The target is the flavoprotein alpha-component of NADPH-dependent sulfite reductase from Gammaproteobacteria, possibly just one domain of it. Its site spans two helices, a strand and nearby loops.

Target sequence: MSTITLISGSTMGSAEYVAEHMAEILEDAGFSTEILHGPSLDKLPQEGIWLVVTSTHGAGELPENIQPLAEEISEQKPDLSKVTYGAVGLGSSEYDTFCGAIRSLDQLLMENGAKRLGDRLEIDIQQHEIPEDPAEEWVKTWSISL

Starting antibody Fv: VH: QVQLQESGPGLVKPSETLSLTCTVSGFKSSARTLHWVRQAPGKGLEWLGVIRYSRSIFYNTPFTSRLTISVDTSKNQFSLKLSSVTAADTAVYYCARDSSRTFDHWGQGTLVTVSS VL: EIVLTQSPDFQSVTPKEKVTITCRASQSVSGYLHWYQQKPDQSPKLLIKHANRLDSGIPSRFSGSGSGTDFTLTINSLEAEDAATYYCQQQEDYLGTFGQGTKLEIK

Co-folded model of the target and the binder:
Amino acid sequence: MSTITLISGSTMGSAEYVAEHMAEILEDAGFSTEILHGPSLDKLPQEGIWLVVTSTHGAGELPENIQPLAEEISEQKPDLSKVTYGAVGLGSSEYDTFCGAIRSLDQLLMENGAKRLGDRLEIDIQQHEIPEDPAEEWVKTWSISL
Amino acid sequence: QVQLQESGPGLVKPSETLSLTCTVSGFKSSARTLHWVRQAPGKGLEWLGVIRYSRSIFYNTPFTSRLTISVDTSKNQFSLKLSSVTAADTAVYYCARDSSRTFDHWGQGTLVTVSS
Amino acid sequence: EIVLTQSPDFQSVTPKEKVTITCRASQSVSGYLHWYQQKPDQSPKLLIKHANRLDSGIPSRFSGSGSGTDFTLTINSLEAEDAATYYCQQQEDYLGTFGQGTKLEIK
């Protein structure tokens, strides 16, 4: 049974709640999951299935707890060609840099060989007071492709 | 069918440790967040604490020195221990499953009386 | 710490009347405010989640509204079976805070 590694980044905790909710749905669908909140690169499997969830800091930046991971990937250039991933971002359409954090992380993962499964989900908190709702709908569809 | 059932002794002596289990079915304890809530006779609901999916644990402030929440995934059981009990800890104790930050399923509750 | 204050503490009501119960949070809880019904000698039952969404199987006479700090539970045509204690609860933070409860009795 393959394990889906969920990776969350958030300064206010909302991406952590979204990751937990998606993990619960994936478990109900028969997948095994592990959630890592703001992990270092050495804590991540270099193969298998990742689901990355991050909020966006004001200027389109990654939150403090996941910025180091992005820096490690950029510096160490790990071979992620055996990684398949999903990408979910939380942001606000009030800003020019809407969901910039997940967009930059998505690009970084692809540059290091990872393959994105399905479309990146971008959740606008201006439209979704309860971001768990669009995440739930998305992950049910995303998991079918696994 | 999702079910939660609390169990433990109905009577505990003052100064001893109250120990309860919540046996769950219809979902994996390894994949869910679980809360404990109590209700003293004739009083309102009092949130005690949570063990999250990530296994982070949070306690209501008055209980931080006395309360231990845990899970045994091999038995599909959550546990609560409350040390140094007094008559004020007499209550019905509930476990409740979290879903999207709500308590969507509750156990039937178990009454624990603290008395000499 | 977030404190939830319900109003009223108690209300005696006539069947078919409209009943309004309020819950005020000491700081914003966004839409993470939920309502539970507890009948005597029973476990609490989820009525409304995320401020305004009826849980499955809940009669449409129940409705919820509000966001942020001010929330309302409404029963539009009270029935005798609605005699119960009602609690609001929030989980904007990691803590599952409850209001003190509102007891409804039928005249």
């Amino acid at each position: 049974m393959s394990t889906i590694t969920l990776i969350s980044g958030s300064t206010m905790g909302s991406a952590e709640y979204v990751a937990e909710h998606m993990a619960e749905i994936l478990e109900d669908a028969g997948f095994s999951t592990e959630i890592l909140h703001g992990p270092s690169l050495d804590k991540l499997p270099q193969e298998g299935i990742w689901l990355v969830v991050t909020s966006t800091h004001g200027a389109g930046e990654l939150p403090e707890n996941i910025q180091p991971l992005a820096e490690e990937i950029s510096e160490q250039k790990p071979d992620l060609s055996k990684v398949t991933y999903g990408a979910v971002g939380l942001g606000s359409s009030e800003y020019d840099t809407f969901c910039g954090a997940i967009r930059s992380l998505d690009q970084l993962l692809m540059e290091n060989g990872a393959k994105r499964l399905g479309d990146r989900l971008e959740i606008d908190i201006q439209q979704h007071e309860i971001p768990e709702d669009p995440a739930e709908e998305w992950v049910k569809t995303w998991s079918i492709s696994l | 069918q999702v079910q939660l059932q609390e169990s433990g002794p109905g009577l505990v002596k003052p100064s001893e440790t109250l120990s309860l289990t919540c046996t769950v079915s219809g979902f994996k304890s390894s994949a869910r967040t679980l809360h404990w809530v109590r209700q003293a006779p004739g009083k309102g609901l009092e949130w005690l604490g949570v063990i999250r999916y990530s296994r982070s644990i949070f306690y209501n402030t008055p209980f931080t020195s006395r309360l231990t929440i845990s899970v045994d995934t091999s038995k599909n059981q959550f546990s609560l221990k409350l040390s140094s009990v007094t008559a004020a800890d007499t209550a019905v104790y509930y476990c409740a499953r979290d879903s999207s930050r709500t308590f969507d399923h509750w156990g039937q509750g178990t009454l624990v009386t603290v008395s000499s | 710490e977030i404190v939830l204050t319900q109003s009223p503490d108690f209300q005696s009501v006539t069947p078919k009347e409209k009943v309004t119960i309020t819950c005020r949070a000491s700081q914003s809880v966004s839409g993470y405010l939920h309502w539970y019904q507890q009948k005597p000698d029973q476990s609490p039952k989820l009525l409304i989640k995320h401020a305004n969404r009826l849980d499955s199987g809940i009669p449409s006479r129940f409705s919820g509204s509000g966001s942020g700090t001010d929330f309302t539970l409404t029963i539009n045509s009270l029935e005798a079976e609605d005699a119960a204690t009602y609690y609001c609860q929030q989980q904007e933070d990691y803590l599952g805070t409850f209001g003190q409860g509102t007891k409804l009795e039928i005249k």

All structures here are computed, so every effect on binding is a prediction rather than a measurement. Numbering is sequential along each chain. Antibody residues are marked heavy or light, and unmarked residues belong to the target. Each trial is compared with the baseline, the best design so far.

Heavy Tyr53 lies against Ala23, Glu24, Glu27 and Ile35 and hydrogen-bonds to Glu27 and Thr33, while light Gly31 grazes Glu129 and Ile130. Do heavy Tyr53Arg and light Gly31Ala cost us any binding? No, predicted binding improves, and both mutations join the baseline. The arginine hydrogen-bonds to Thr33, including its backbone, and keeps the Ile35 contact. The alanine's methyl group settles against Glu129 and Ile130. Either could explain the gain.

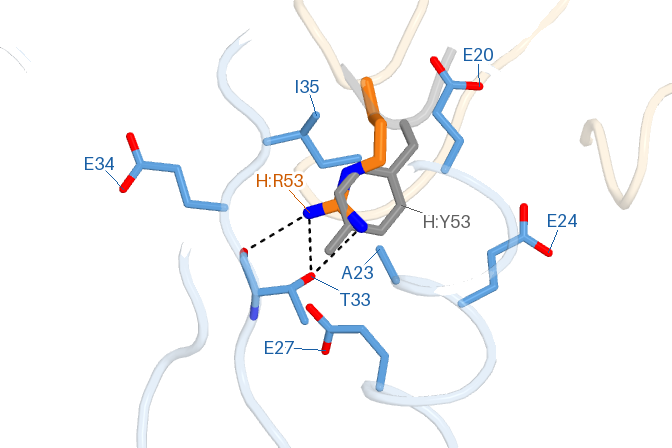
Heavy Tyr53Arg near Glu27, Thr33 and Ile35, with the old side chain gray, the new one orange and target residues blue. Throughout, dashed lines are the polar contacts of just the one model drawn; a bond that most other predictions lack is treated as absent in the text.

Heavy Ala31 only brushes Glu27, as light Ser30 does Glu129. What do you predict for target engagement with heavy Ala31Lys and light Ser30Gly? Stronger engagement is expected, and both are carried forward. The lysine forms a salt bridge with Glu27 and hydrogen-bonds to Ser32 and the Thr33 backbone, while the glycine adds no contact. The lysine's reach and charge may help, though its effect is not isolated.

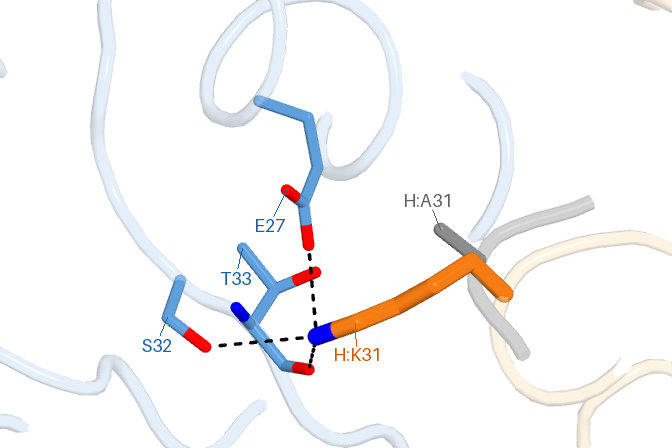
Heavy Ala31Lys near Glu27, Ser32 and Thr33.

Heavy Lys31 now engages Glu27, Ser32 and Thr33, and light Gly30 skims Glu129. If built, would a variant with heavy Lys31Gln and light Gly30Arg beat the baseline? Probably not; they are predicted to be about even. The glutamine gives up the salt bridge and hydrogen bonds. Light Arg30 rests on Glu129 and heavy Arg52 gains a bridge to Glu16, which may compensate.

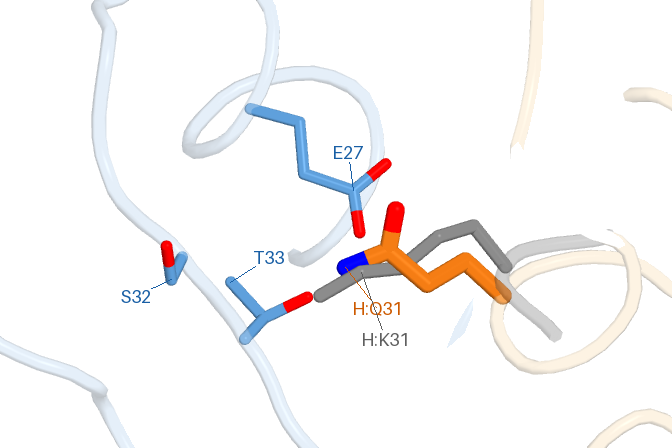
Heavy Lys31Gln near Glu27, Ser32 and Thr33.

Heavy Lys31Asn replaces the same lysine, and light Arg53His replaces the salt-bridge partner of Asp133. What is your verdict: a help, a hindrance or neither? A large hindrance to predicted binding. The asparagine hydrogen-bonds to Glu27, but the histidine has no lasting contact. Two salt bridges disappear, and since losing the lysine is tolerated in the previous trial, the light-chain loss may matter more.

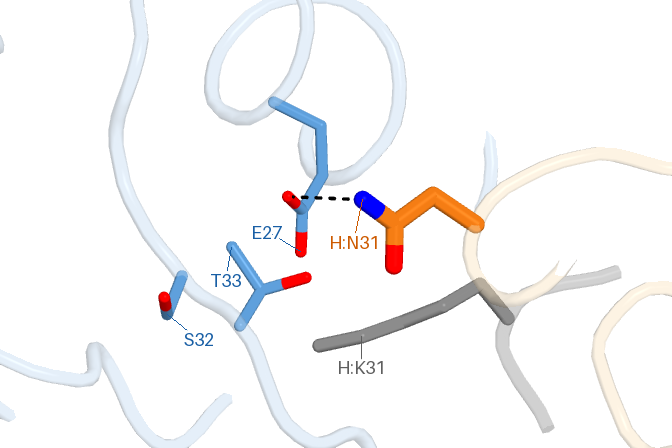
Heavy Lys31Asn near Glu27, Ser32 and Thr33.

Heavy Arg53 contacts Thr33 and Ile35, and light Asp93 touches Met12. What is the net effect of heavy Arg53Gln with light Asp93Glu? Essentially none on computed binding. The glutamine lies against Glu20 and Ile35, and the glutamate still meets Met12. The arginine's hydrogen bonds to Thr33 thus appear replaceable.

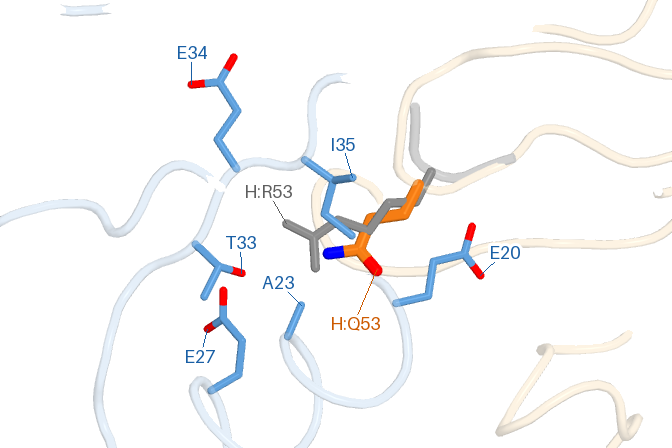
Heavy Arg53Gln near Glu20, Thr33 and Ile35.

Heavy Arg32 forms a salt bridge with Glu24, and light Ala31 sits against Ile130. Do heavy Arg32Asn and light Ala31Leu cost us anything? Yes, predicted binding falls. The leucine touches Glu129 and Ile130, but the asparagine loses hold of the target. The missing charge pair, or extra bulk at light position 31, could be responsible.

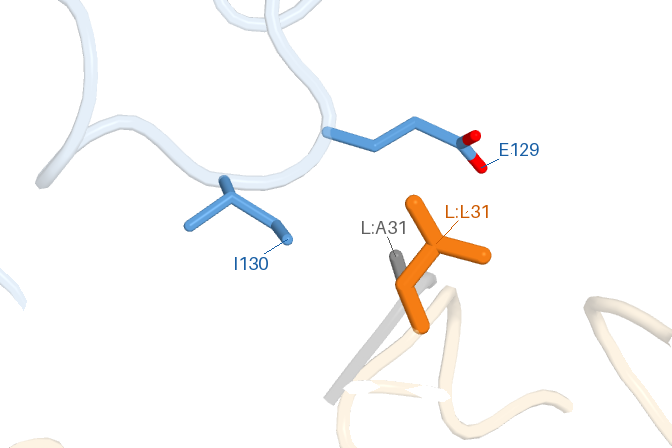
Light Ala31Leu near Glu129 and Ile130.

Light Arg53 pairs with Asp133, and light Asp93 rests on Met12. What follows for engagement from light Arg53Asn and light Asp93Leu? Weaker engagement is expected. The leucine keeps the Met12 contact, whereas the shorter, neutral asparagine finds no stable partner. This again suggests that the Asp133 bridge matters.

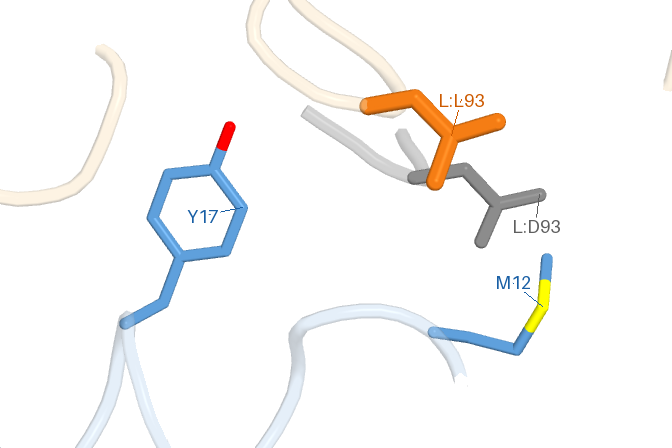
Light Asp93Leu near Met12 and Tyr17.

Heavy Thr33 and heavy Ser99 hydrogen-bond to Glu20 and Glu24, respectively. Would heavy Thr33Tyr with heavy Ser99Lys beat the baseline? Probably not; it is predicted to fall far short. The tyrosine keeps the Glu20 bond and touches Tyr17, and the lysine bridges to Glu24. However, hydrogen bonds to Glu16, Ser32 and the Thr33 backbone are lost elsewhere, so the larger side chains may displace their neighbors.

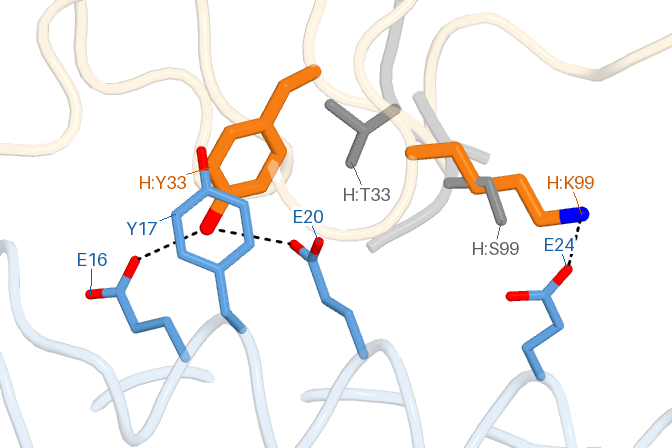
Heavy Thr33Tyr and heavy Ser99Lys near Tyr17, Glu20 and Glu24.

Heavy Asp98 sits near the like-charged Glu20, while light Tyr32 covers Ile130, Pro131 and Glu132, hydrogen-bonding to the last. Are heavy Asp98Ala and light Tyr32Val together a help, a hindrance or neither? Neither, really, for modeled binding. Both new side chains hardly reach the target. Relief of charge repulsion may offset the lost tyrosine contacts.

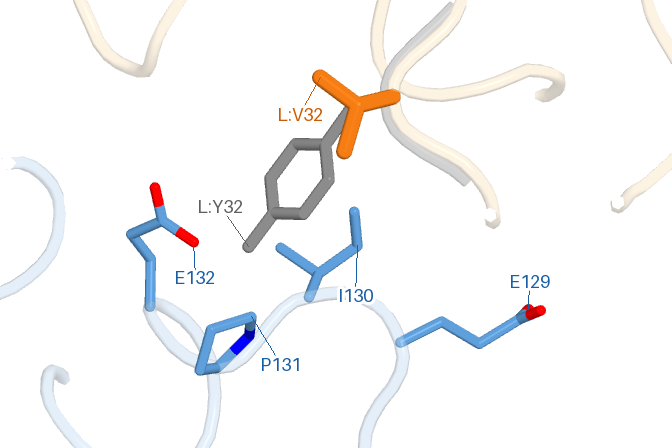
Light Tyr32Val near Ile130, Pro131 and Glu132.

With heavy Asp98 beside Glu20 and light Ala31 against Ile130, what is the net effect of heavy Asp98Arg and light Ala31Lys? A net loss in predicted binding. The new residues form salt bridges with Glu20 and Glu129, respectively, but heavy Thr33 loses its Glu20 bond and heavy Arg52 leaves Tyr17. Fitting in long side chains may cost more than their charges repay.

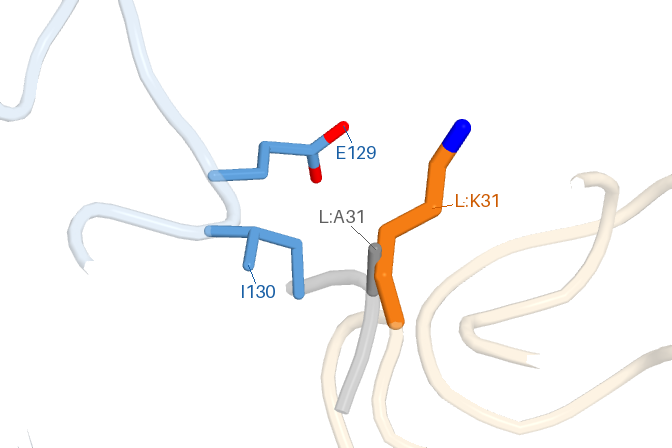
Light Ala31Lys near Glu129 and Ile130.

Heavy Arg53 holds Thr33 and Ile35, and heavy Asp98 remains near Glu20. Is there a cost to heavy Arg53His with heavy Asp98Tyr? Yes, computed binding weakens. The histidine hydrogen-bonds to Glu20 and touches Ile35, and the tyrosine meets Tyr17. Meanwhile heavy Lys31 loses its Glu27 bridge and Ser32 bond, suggesting an unfavorable shift in fit.

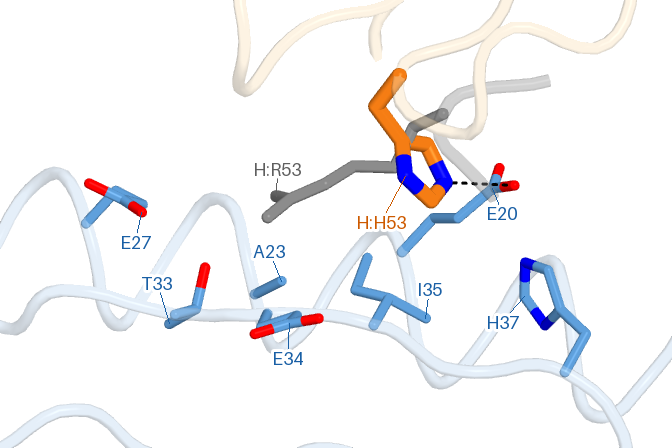
Heavy Arg53His near Glu20, Thr33 and Ile35.

Heavy Arg52 lies on Tyr17 and bridges to Glu20, while light Arg53 bridges to Asp133. What do you predict for heavy Arg52His with light Arg53Ser? Engagement is expected to weaken. The histidine hydrogen-bonds to Glu20 but leaves Tyr17, and the serine makes no persistent contact. Removing two positive charges opposite acidic partners is the likely reason.

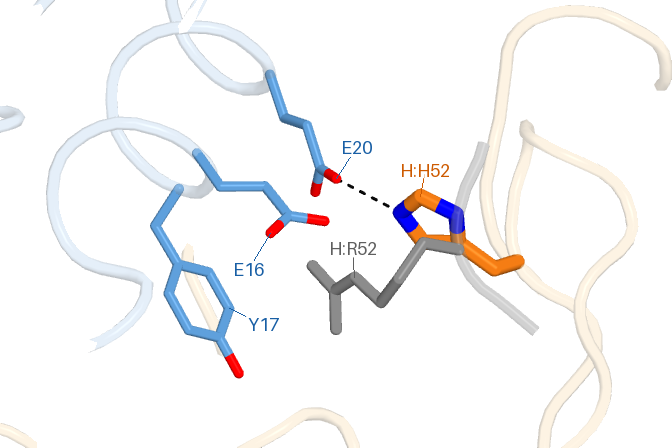
Heavy Arg52His near Glu16, Tyr17 and Glu20.

Heavy Ser100 hydrogen-bonds to His21, and light Ala31 touches Ile130. Would heavy Ser100Thr with light Ala31Trp outdo the baseline? Probably not; predicted binding is far weaker. The threonine keeps the His21 bond and the tryptophan covers Glu129 and Ile130, but heavy Ser99 and light Ser67 lose hydrogen bonds to Glu24 and Glu129, respectively. Crowding by the large ring is plausible, though the threonine may contribute.

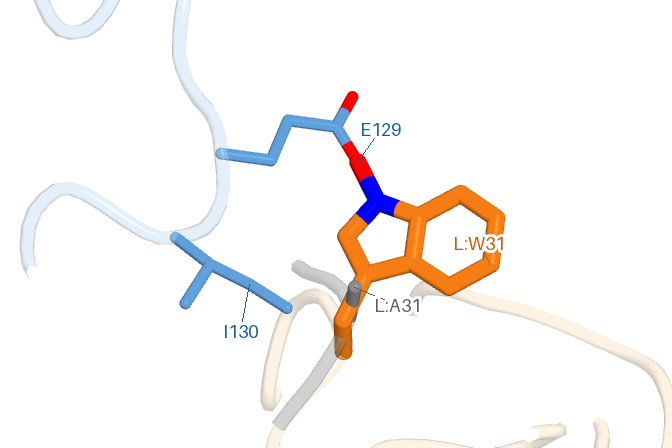
Light Ala31Trp near Glu129 and Ile130.

Heavy Arg52 engages Tyr17 and Glu20, and heavy Arg53 engages Thr33 and Ile35. What is your verdict on heavy Arg52Ile with heavy Arg53Phe? A large hindrance to modeled binding. The phenylalanine lies across Glu20, Ala23 and Ile35, while the isoleucine scarcely reaches Glu20. Hydrophobic side chains seem poor substitutes for the lost salt bridge and hydrogen bonds.

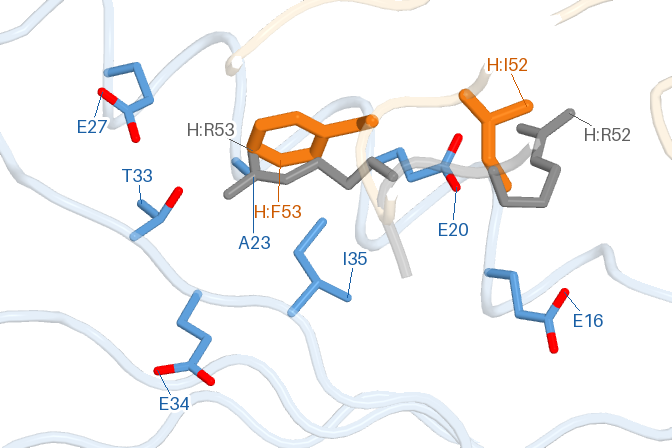
Heavy Arg52Ile and heavy Arg53Phe near Glu20, Ala23, Thr33 and Ile35.

Heavy Lys31 and heavy Arg52 pair with Glu27 and Glu20, respectively. What is the net effect of heavy Lys31Thr and heavy Arg52Asp? A large net loss in predicted binding. The threonine merely grazes Glu27, and the aspartate touches His37 while placing negative charge beside Glu20. Turning attraction into repulsion probably compounds the loss of both bridges.

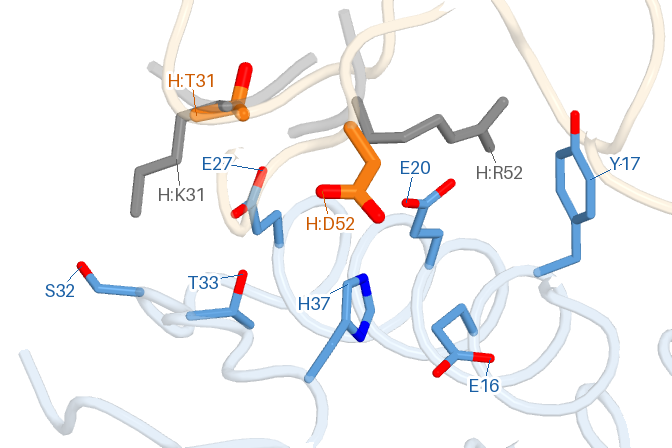
Heavy Lys31Thr and heavy Arg52Asp near Glu20, Glu27 and His37.

Heavy Ser100 hydrogen-bonds to His21, and light Gln91 touches and hydrogen-bonds to Tyr17. Do heavy Ser100Phe and light Gln91Glu cost us anything? No, predicted binding improves, and both enter the baseline. The phenylalanine nestles against His21, Ile130 and Glu132, while the glutamate preserves the Tyr17 contacts. Burying a ring between two target segments may outweigh the lost hydrogen bond, although neither mutation is tested alone.

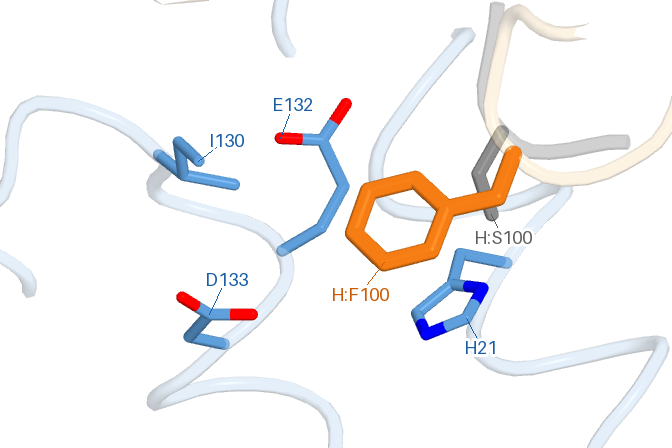
Heavy Ser100Phe near His21, Ile130 and Glu132.

Heavy Phe100 now spans His21, Ile130 and Glu132, and light Glu91 bonds to Tyr17. What consequence do you predict for heavy Phe100Ser with light Glu91His? Weaker engagement is expected. The serine restores the His21 bond but lacks the ring's broad contact, and the histidine only brushes Tyr17. Either loss could account for the result.

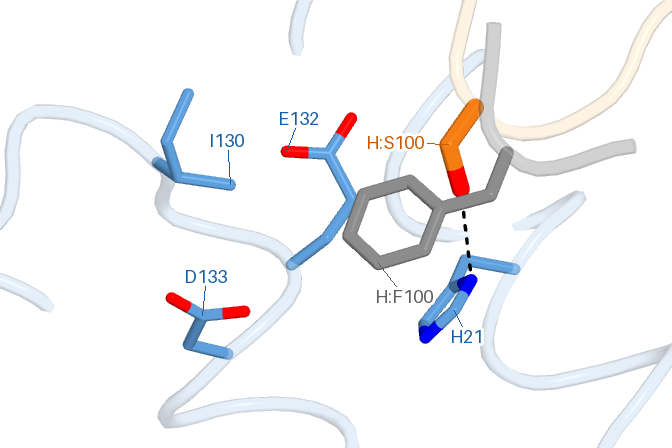
Heavy Phe100Ser near His21, Ile130 and Glu132.

The best design overall carries heavy Ala31Lys, heavy Tyr53Arg and heavy Ser100Phe, with light Ser30Gly, light Gly31Ala and light Gln91Glu. It is predicted to bind far better than the start, and its interface is modeled with confidence.

Final sequence: VH: QVQLQESGPGLVKPSETLSLTCTVSGFKSSKRTLHWVRQAPGKGLEWLGVIRRSRSIFYNTPFTSRLTISVDTSKNQFSLKLSSVTAADTAVYYCARDSFRTFDHWGQGTLVTVSS VL: EIVLTQSPDFQSVTPKEKVTITCRASQSVGAYLHWYQQKPDQSPKLLIKHANRLDSGIPSRFSGSGSGTDFTLTINSLEAEDAATYYCQQEEDYLGTFGQGTKLEIK

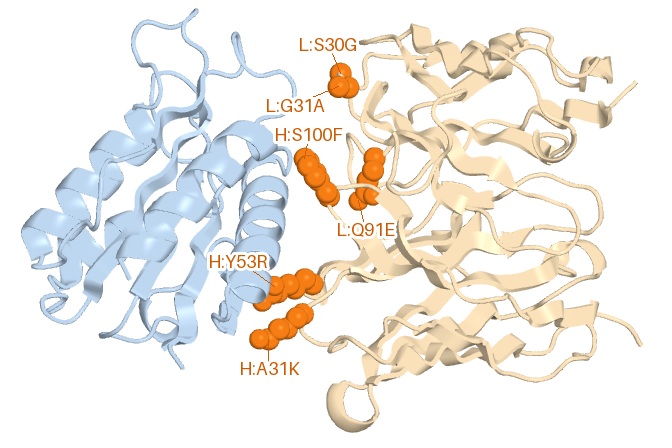
The final complex, with the target pale blue, the antibody pale orange and side chains that differ from the start as orange spheres.

For this acidic site, the predictions favor well-placed positive charges: heavy Arg52 at Glu20, heavy Arg101 at Glu132, light Arg53 at Asp133 and, less strictly, heavy Lys31 at Glu27. They also favor keeping heavy Arg32 against Glu24, and a long polar side chain, arginine or glutamine, at heavy position 53 beside Ile35. Aromatic rings supply close contact, with heavy Phe100 between His21 and Ile130 and light Tyr94 on Tyr17, where light position 91 adds a hydrogen bond.

Small side chains appear best at light position 31 and heavy positions 33 and 99. Since mutations come in pairs, these individual preferences remain inferences. The predictions argue against removing the arginines facing Glu20 and Asp133, placing an acid at heavy position 52, or adding bulk at the small positions or heavy position 98, even to gain a salt bridge.